# Shaping a nanobody against an ASCH domain protein

The target is an ASCH domain-containing protein from Rhodobacterales: MNDHTENLNDTYPGAGTYCFGESKADSEAQLTLVRAGTKRLDCAALAEFGGDKDALPKVGRCDIATEWNGAPALVTKTTKVEQHRFCDVTWELAMDEGMGNSLADWKAYRSAYFGRNGGFDPEMMLVFERFDVVEDLAGRGITPTKD

The starting binder is a nanobody, numbered sequentially along its chain: QVQLQESGGGLVQAGGSLRLSCAASGNSFSNYIFGWYRQAPGKERELVASILSPRLTDYADSVKGRFTISRDNAKNTVYLQMNSLKPEDTAVYYCAARLRRRGYRVSLEGIKFDYWGQGTQVTVSS

Modelled complex:
């Protein structure tokens, strides 16, 4: 039996789990941006949620961001959720995703991202989540596993 | 796509133990969340336990402290260790899986699974 490893689902009851990015490398890069304070906004295509309202981030809820392999990385608290069409996104909204230094940079990254992940349409609806970092789980001695 | 095959069910006396295994075939085992459901005669399926990683698990109240879910990514296998079995644990047990999505919040308590095994019977006698 494992030793007395903490079960984070008990520590943060009601938290959902999620990960950033489209691959192991992308997820690691985005976690680095969050840890550096550069990234405090994320987005996903609304269609990916399949109408499941419990899958959406919820204001005031703590959730557990994981590494690509499921290892816990961060506890986040959602502070704002907005829906916008891709084509309506402004730099003032997008800048906190940490994807470059301009709206053009953000659009280049996200259009390519969505093109690889379900299809890109300039009018596609996006869900944006703004969040605070409640805890960096590296401080608990929880480290990424090789899995 | 993943295919799931349970094993390890059987007849056991109350107070005994069983370990269920779920062999997963297909690619990308590590990208799935797994769970165990059970269904007793005349009852709806209920979620017994779920796992994303060793530090992210959940259990139904009725089995907490008695059952342990685990996964072995090297063997592509999920386990349910069932201790201190009671007649009320008698059911068909199903392994289930869901592909993890980016950005998508997944609560281990209310997770909905996409892939299911055939089930294995566990019978606990008085």

The binder's CDR2 loop lies against the target's Asn7 to Asn9, Thr17, Ile64, Gly70 and Pro72. Its CDR3 runs along the target's Thr17 to Gly21 and reaches toward Phe49, Asp63 and Tyr113. All structures and binding changes here are computed, not measured.

## R102Q

What is R102Q predicted to do to binding? Enhance it, so this becomes the working design.

In CDR3, Arg102 lies against the target's Gly21, Glu22 and Trp68 and hydrogen-bonds to Tyr113 and Asn117. Glutamine keeps Gly21 and Tyr113, meets Phe20, and bonds to Asp42, Arg110 and the Cys43 backbone. A neutral amide, both donor and acceptor, probably suits these mixed charges.

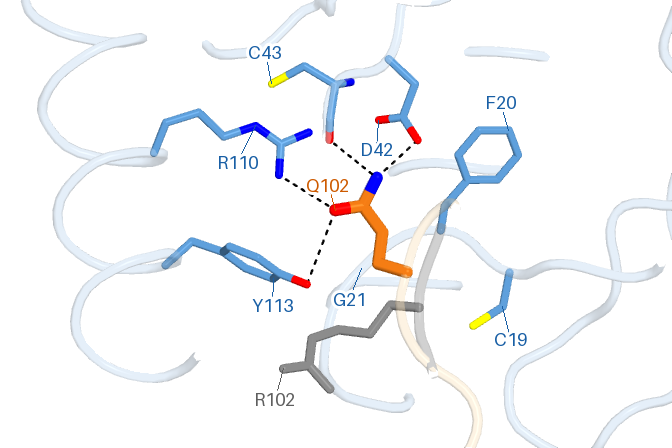
R102Q near the target's Asp42, Arg110 and Tyr113, with the old side chain gray, the new one orange and target residues blue. Only one of the repeated predictions is pictured each time, with dashes for its possible hydrogen bonds; the text counts only contacts that most of the models share.

## S30P + R55I

Is S30P + R55I positive, negative or null for predicted affinity? Negative, so both changes are dropped.

Pro30 in CDR1 settles against the target's Asn69. Ile55 in CDR2 meets the target's Leu8, Pro72 and Ile142 but lacks arginine's bond to the His4 backbone. The binder's Ser53 also loses the target's Gly70, which may offset the new nonpolar contacts.

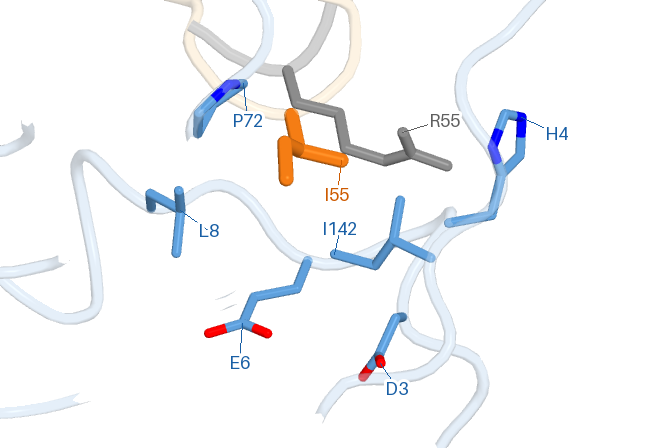
R55I with the target's His4, Leu8, Pro72 and Ile142.

## L52F + L56W + S107G

Does L52F + L56W + S107G give tighter, looser or the same modelled binding? Looser, and the working design stands.

Trp56 spreads onto the target's Asn9, Ala15 and Gly16 but leaves Pro72. The binder's Phe52 and Ser53 both lose the target's Gly70, while Gly107 remains peripheral. The larger rings may unseat CDR2.

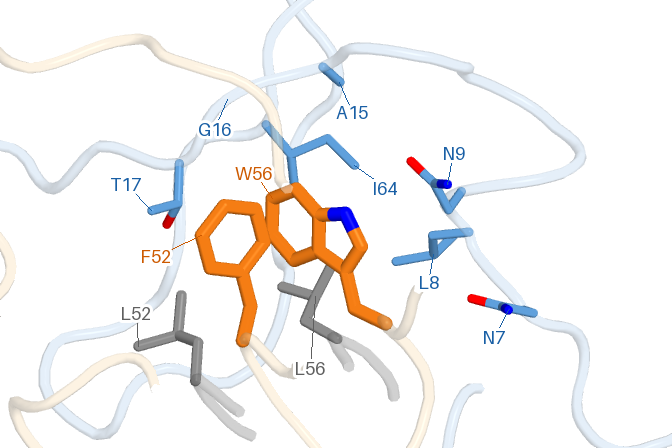
L56W and L52F with the target's Leu8, Thr17 and Ile64.

## R100S + Q102G + L108T

What is the expected outcome of R100S + Q102G + L108T? Greatly impaired binding, with no reliable placement of the binder.

These CDR3 changes remove Gln102's polar network, shorten Leu108 beside the target's Asn9, and replace Arg100, which bonds to the target's Thr66 and the Glu67 and Trp68 backbones. Smaller residues probably cannot reach as far, though their individual costs are unknown.

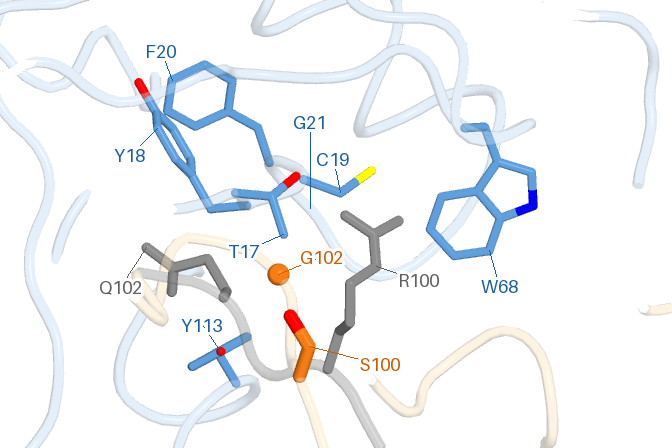
Q102G and R100S with the target's Cys19, Trp68 and Tyr113.

## L52R + T57S + R105S

Is it true that L52R + T57S + R105S would favor binding? No, it is predicted to disfavor it strongly, and no dependable complex emerges.

The binder's Arg105 forms salt bridges with the target's Asp63 and Glu129, which serine cannot replace. Arg52 brings charge to leucine's spot against the target's Thr17 and Gly70, and Ser57 trims a methyl near Asn7. Either arginine swap is a plausible cause.

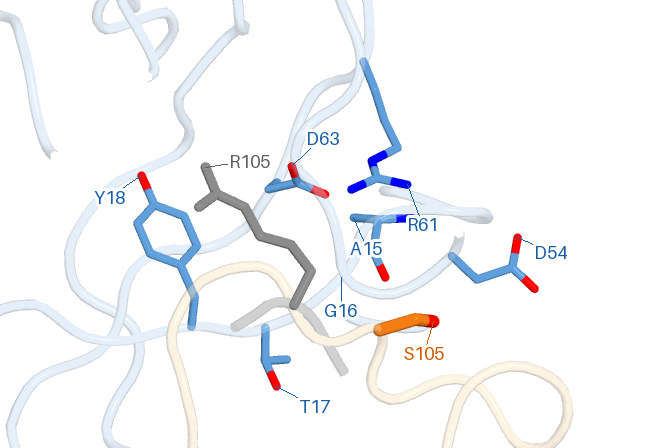
R105S laid onto the earlier design's pose, with the target's Tyr18, Arg61 and Asp63.

## T57I + Y104L

What net effect does T57I + Y104L have? A predicted gain in binding, and both changes join the working design.

Ile57 loses threonine's side-chain bond to the target's Asn7 but retains backbone bonds to Asn7 and Asn9. Leu104 stays against the target's Glu48 and Phe49, giving up Ala55 and the bond to Asp52. Both hydroxyls appear dispensable, but the contacts do not explain the gain.

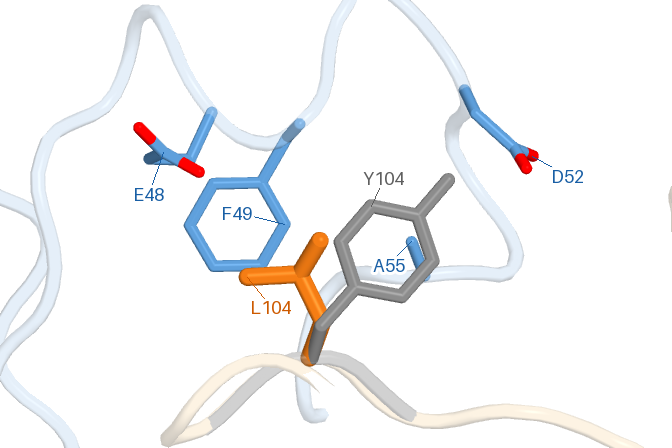
Y104L with the target's Glu48, Phe49, Asp52 and Ala55.

## R55Y + I57Q + R100M

How does R55Y + I57Q + R100M affect predicted binding? It reduces it sharply, and the binder shifts position.

Tyr55 lies along the target's Leu8, Pro72, Ile142 and Pro144, while Gln57 loses the backbone bond to Asn9. Met100 only grazes the target's Thr17, lacking arginine's bonds to Tyr18, Thr66 and Glu67. That lost anchor may contribute to the shift.

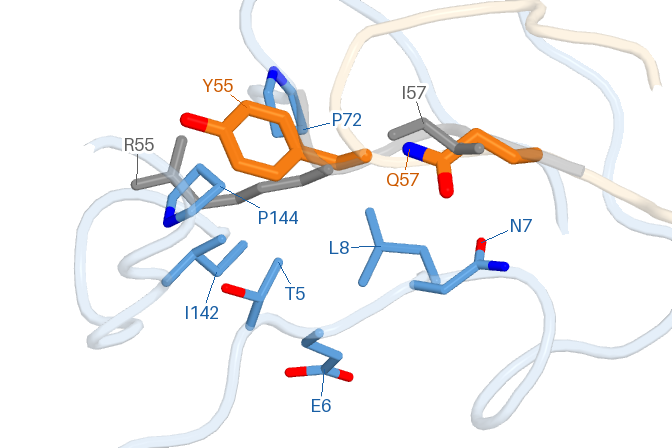
R55Y and I57Q with the target's Asn7, Leu8, Pro72 and Ile142.

## G103R

How does G103R rate for predicted affinity? Strongly negative, so glycine stays.

Arginine gains a salt bridge to the target's Glu48 and a hydrogen bond to Tyr113. However, glycine's backbone bond with the target's Cys19 passes to the binder's Gln102, and the binder's Ser30, Asn31 and Ser53 lose contacts along the target's Trp68 to Gly70. Fitting a side chain here probably rearranges CDR3 at the other loops' expense.

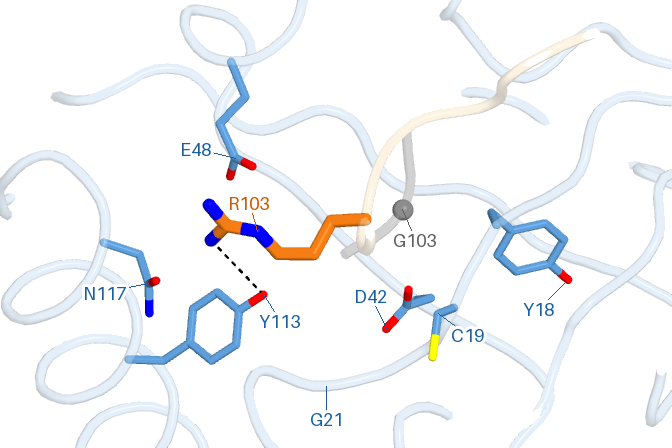
G103R with the target's Cys19, Glu48 and Tyr113.

## R55T + L56W + V106S

Is modelled binding tighter, looser or the same with R55T + L56W + V106S? Much looser, without a trustworthy bound arrangement.

Thr55 shortens a side chain that rests on the target's Glu6 and Pro72. Ser106 alters a residue whose backbone holds the target's Thr17. Trp56 appears in a second weakened design, suggesting crowding without proving it.

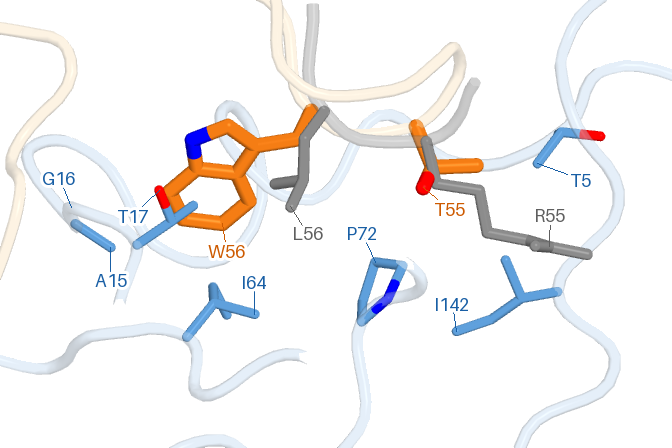
R55T and L56W with the target's Thr17, Ile64 and Pro72.

## L52R + L108N

What should we expect of L52R + L108N? Severely impaired predicted binding, with the binder's position left uncertain.

Two leucines turn polar, one against the target's Thr17 and Gly70, the other against Asn9. Burying polar groups without partners is costly and may explain the loss, although neither change is tested alone.

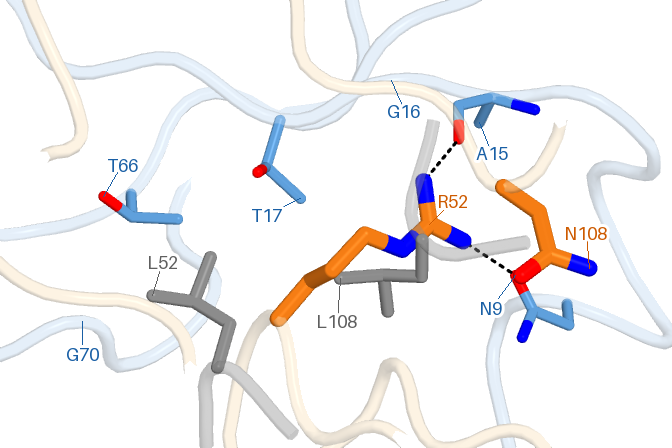
L52R and L108N with the target's Asn9, Thr17 and Gly70.

## D58Y + S107N + I111V

Would D58Y + S107N + I111V favor binding? Yes, the prediction improves, and all three changes enter the working design.

Tyr58 trades aspartate's hydrogen bond to the target's Asn9 for a glancing contact. Asn107 skims the target's Gly14 to Gly16, and Val111, like isoleucine, makes no lasting contact. These contacts leave the improvement unexplained.

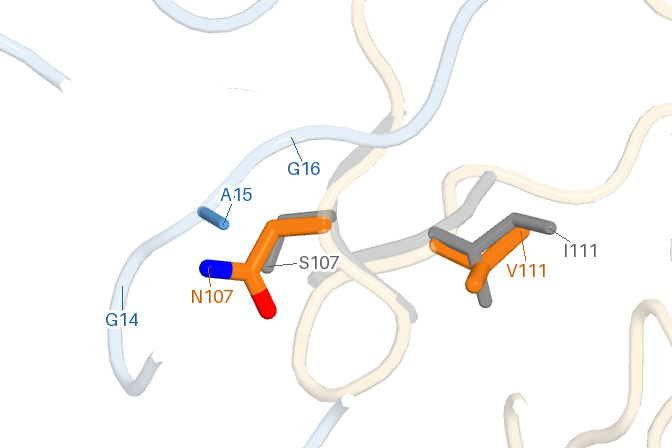
S107N and I111V with the target's Gly14, Ala15 and Gly16.

## V106I

What is the net effect of V106I? Essentially none on predicted binding, so valine is retained.

Both residues bond to the target's Thr17 through their backbones, which probably makes the extra carbon unimportant. The binder's Asn107 gains bonds to the target's Gly14 and Ala15 backbones without evident benefit.

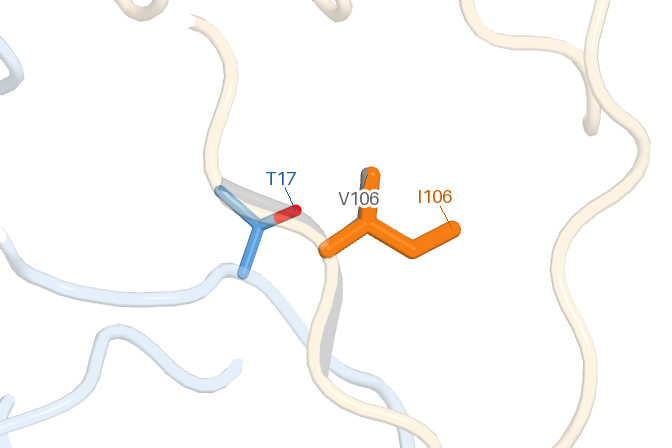
V106I with the target's Thr17.

## L56K

What does L56K mean for predicted binding? A steep reduction, with no credible docked structure.

The binder's Leu56 nestles among the target's Leu8, Thr17, Ile64 and Pro72. Lysine probably fares badly because this largely nonpolar pocket offers nothing to balance its charge.

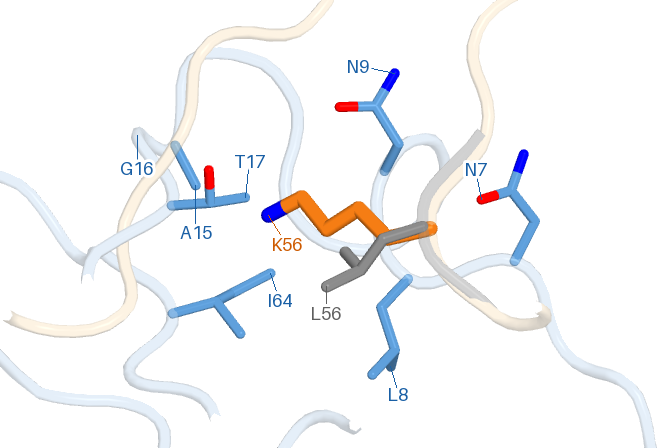
L56K laid onto the earlier design's pose, with the target's Leu8, Thr17 and Ile64.

## S53R + L56V + I57V

Is S53R + L56V + I57V positive, negative or null? Heavily negative for predicted affinity, and the complex cannot be placed reliably.

Arg53 replaces a small serine bonded to the target's Gly70 backbone and may not fit. Val56 may underfill leucine's pocket, while Val57 shortens a residue that works through its backbone. Their effects cannot be separated.

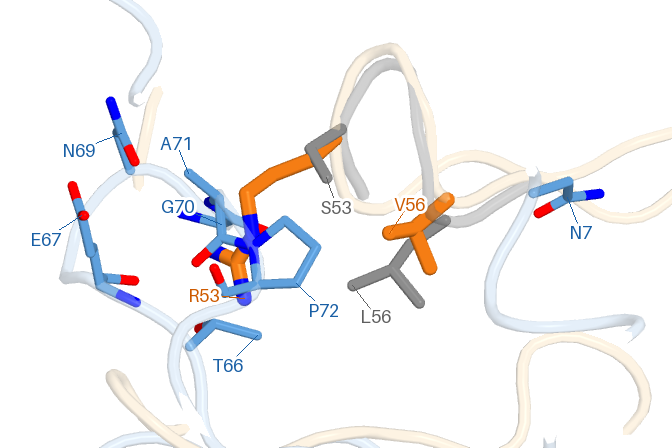
L56V and S53R laid onto the earlier design's pose, with the target's Thr66, Gly70 and Pro72.

## R101A + L108S

Does R101A + L108S tighten, loosen or preserve modelled binding? It loosens it greatly, so neither change is kept.

Arg101 only brushes the target's Glu48, and alanine brushes Tyr18 and Cys19 instead. Ser108 loses leucine's firm contact with the target's Asn9. The binder also lets go of the target's Trp68, Asn69 and part of Gly70, so these modest contacts may help position it.

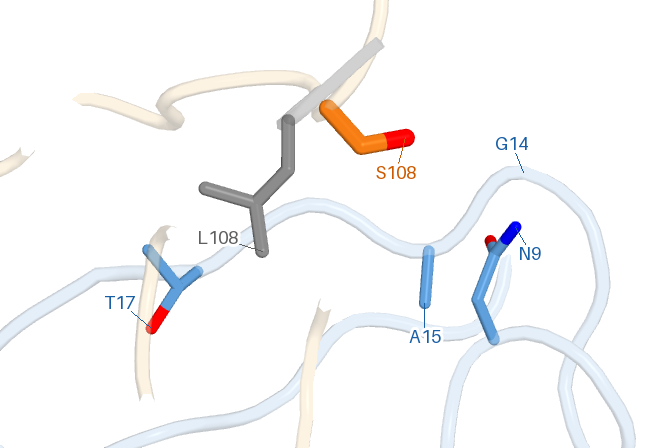
L108S with the target's Asn9, Gly14, Ala15 and Thr17.

## What the target wants

The best design carries T57I + D58Y + R102Q + Y104L + S107N + I111V and is predicted to bind far better than the start: QVQLQESGGGLVQAGGSLRLSCAASGNSFSNYIFGWYRQAPGKERELVASILSPRLIYYADSVKGRFTISRDNAKNTVYLQMNSLKPEDTAVYYCAARLRRQGLRVNLEGVKFDYWGQGTQVTVSS

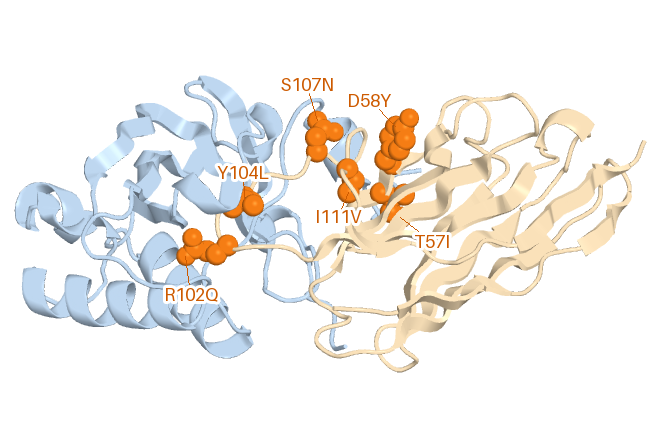
The final complex, with the target pale blue, the binder pale orange and side chains that differ from the start as orange spheres.

The predictions most clearly favor three binder residues: Leu56 in the pocket beside the target's Ile64, neutral Gln102 near the target's Arg110, and Gly103 against the target's Cys19 backbone.

Less directly, from combined changes, they favor keeping the binder's Leu52 and small Ser53 by the target's Gly70, Arg100 by Thr66, Arg105 by Asp63 and Glu129, and Leu108 by Asn9. Leucine suffices at binder position 104, against the target's Phe49. Binder positions 55, 57 and 106 contribute backbone bonds, with isoleucine accepted at the last two.

The predictions argue against charge at binder position 56, bulk at 103, and shortening the CDR3 anchors. They also warn against new contacts that cost the hold on the target's Trp68 to Gly70.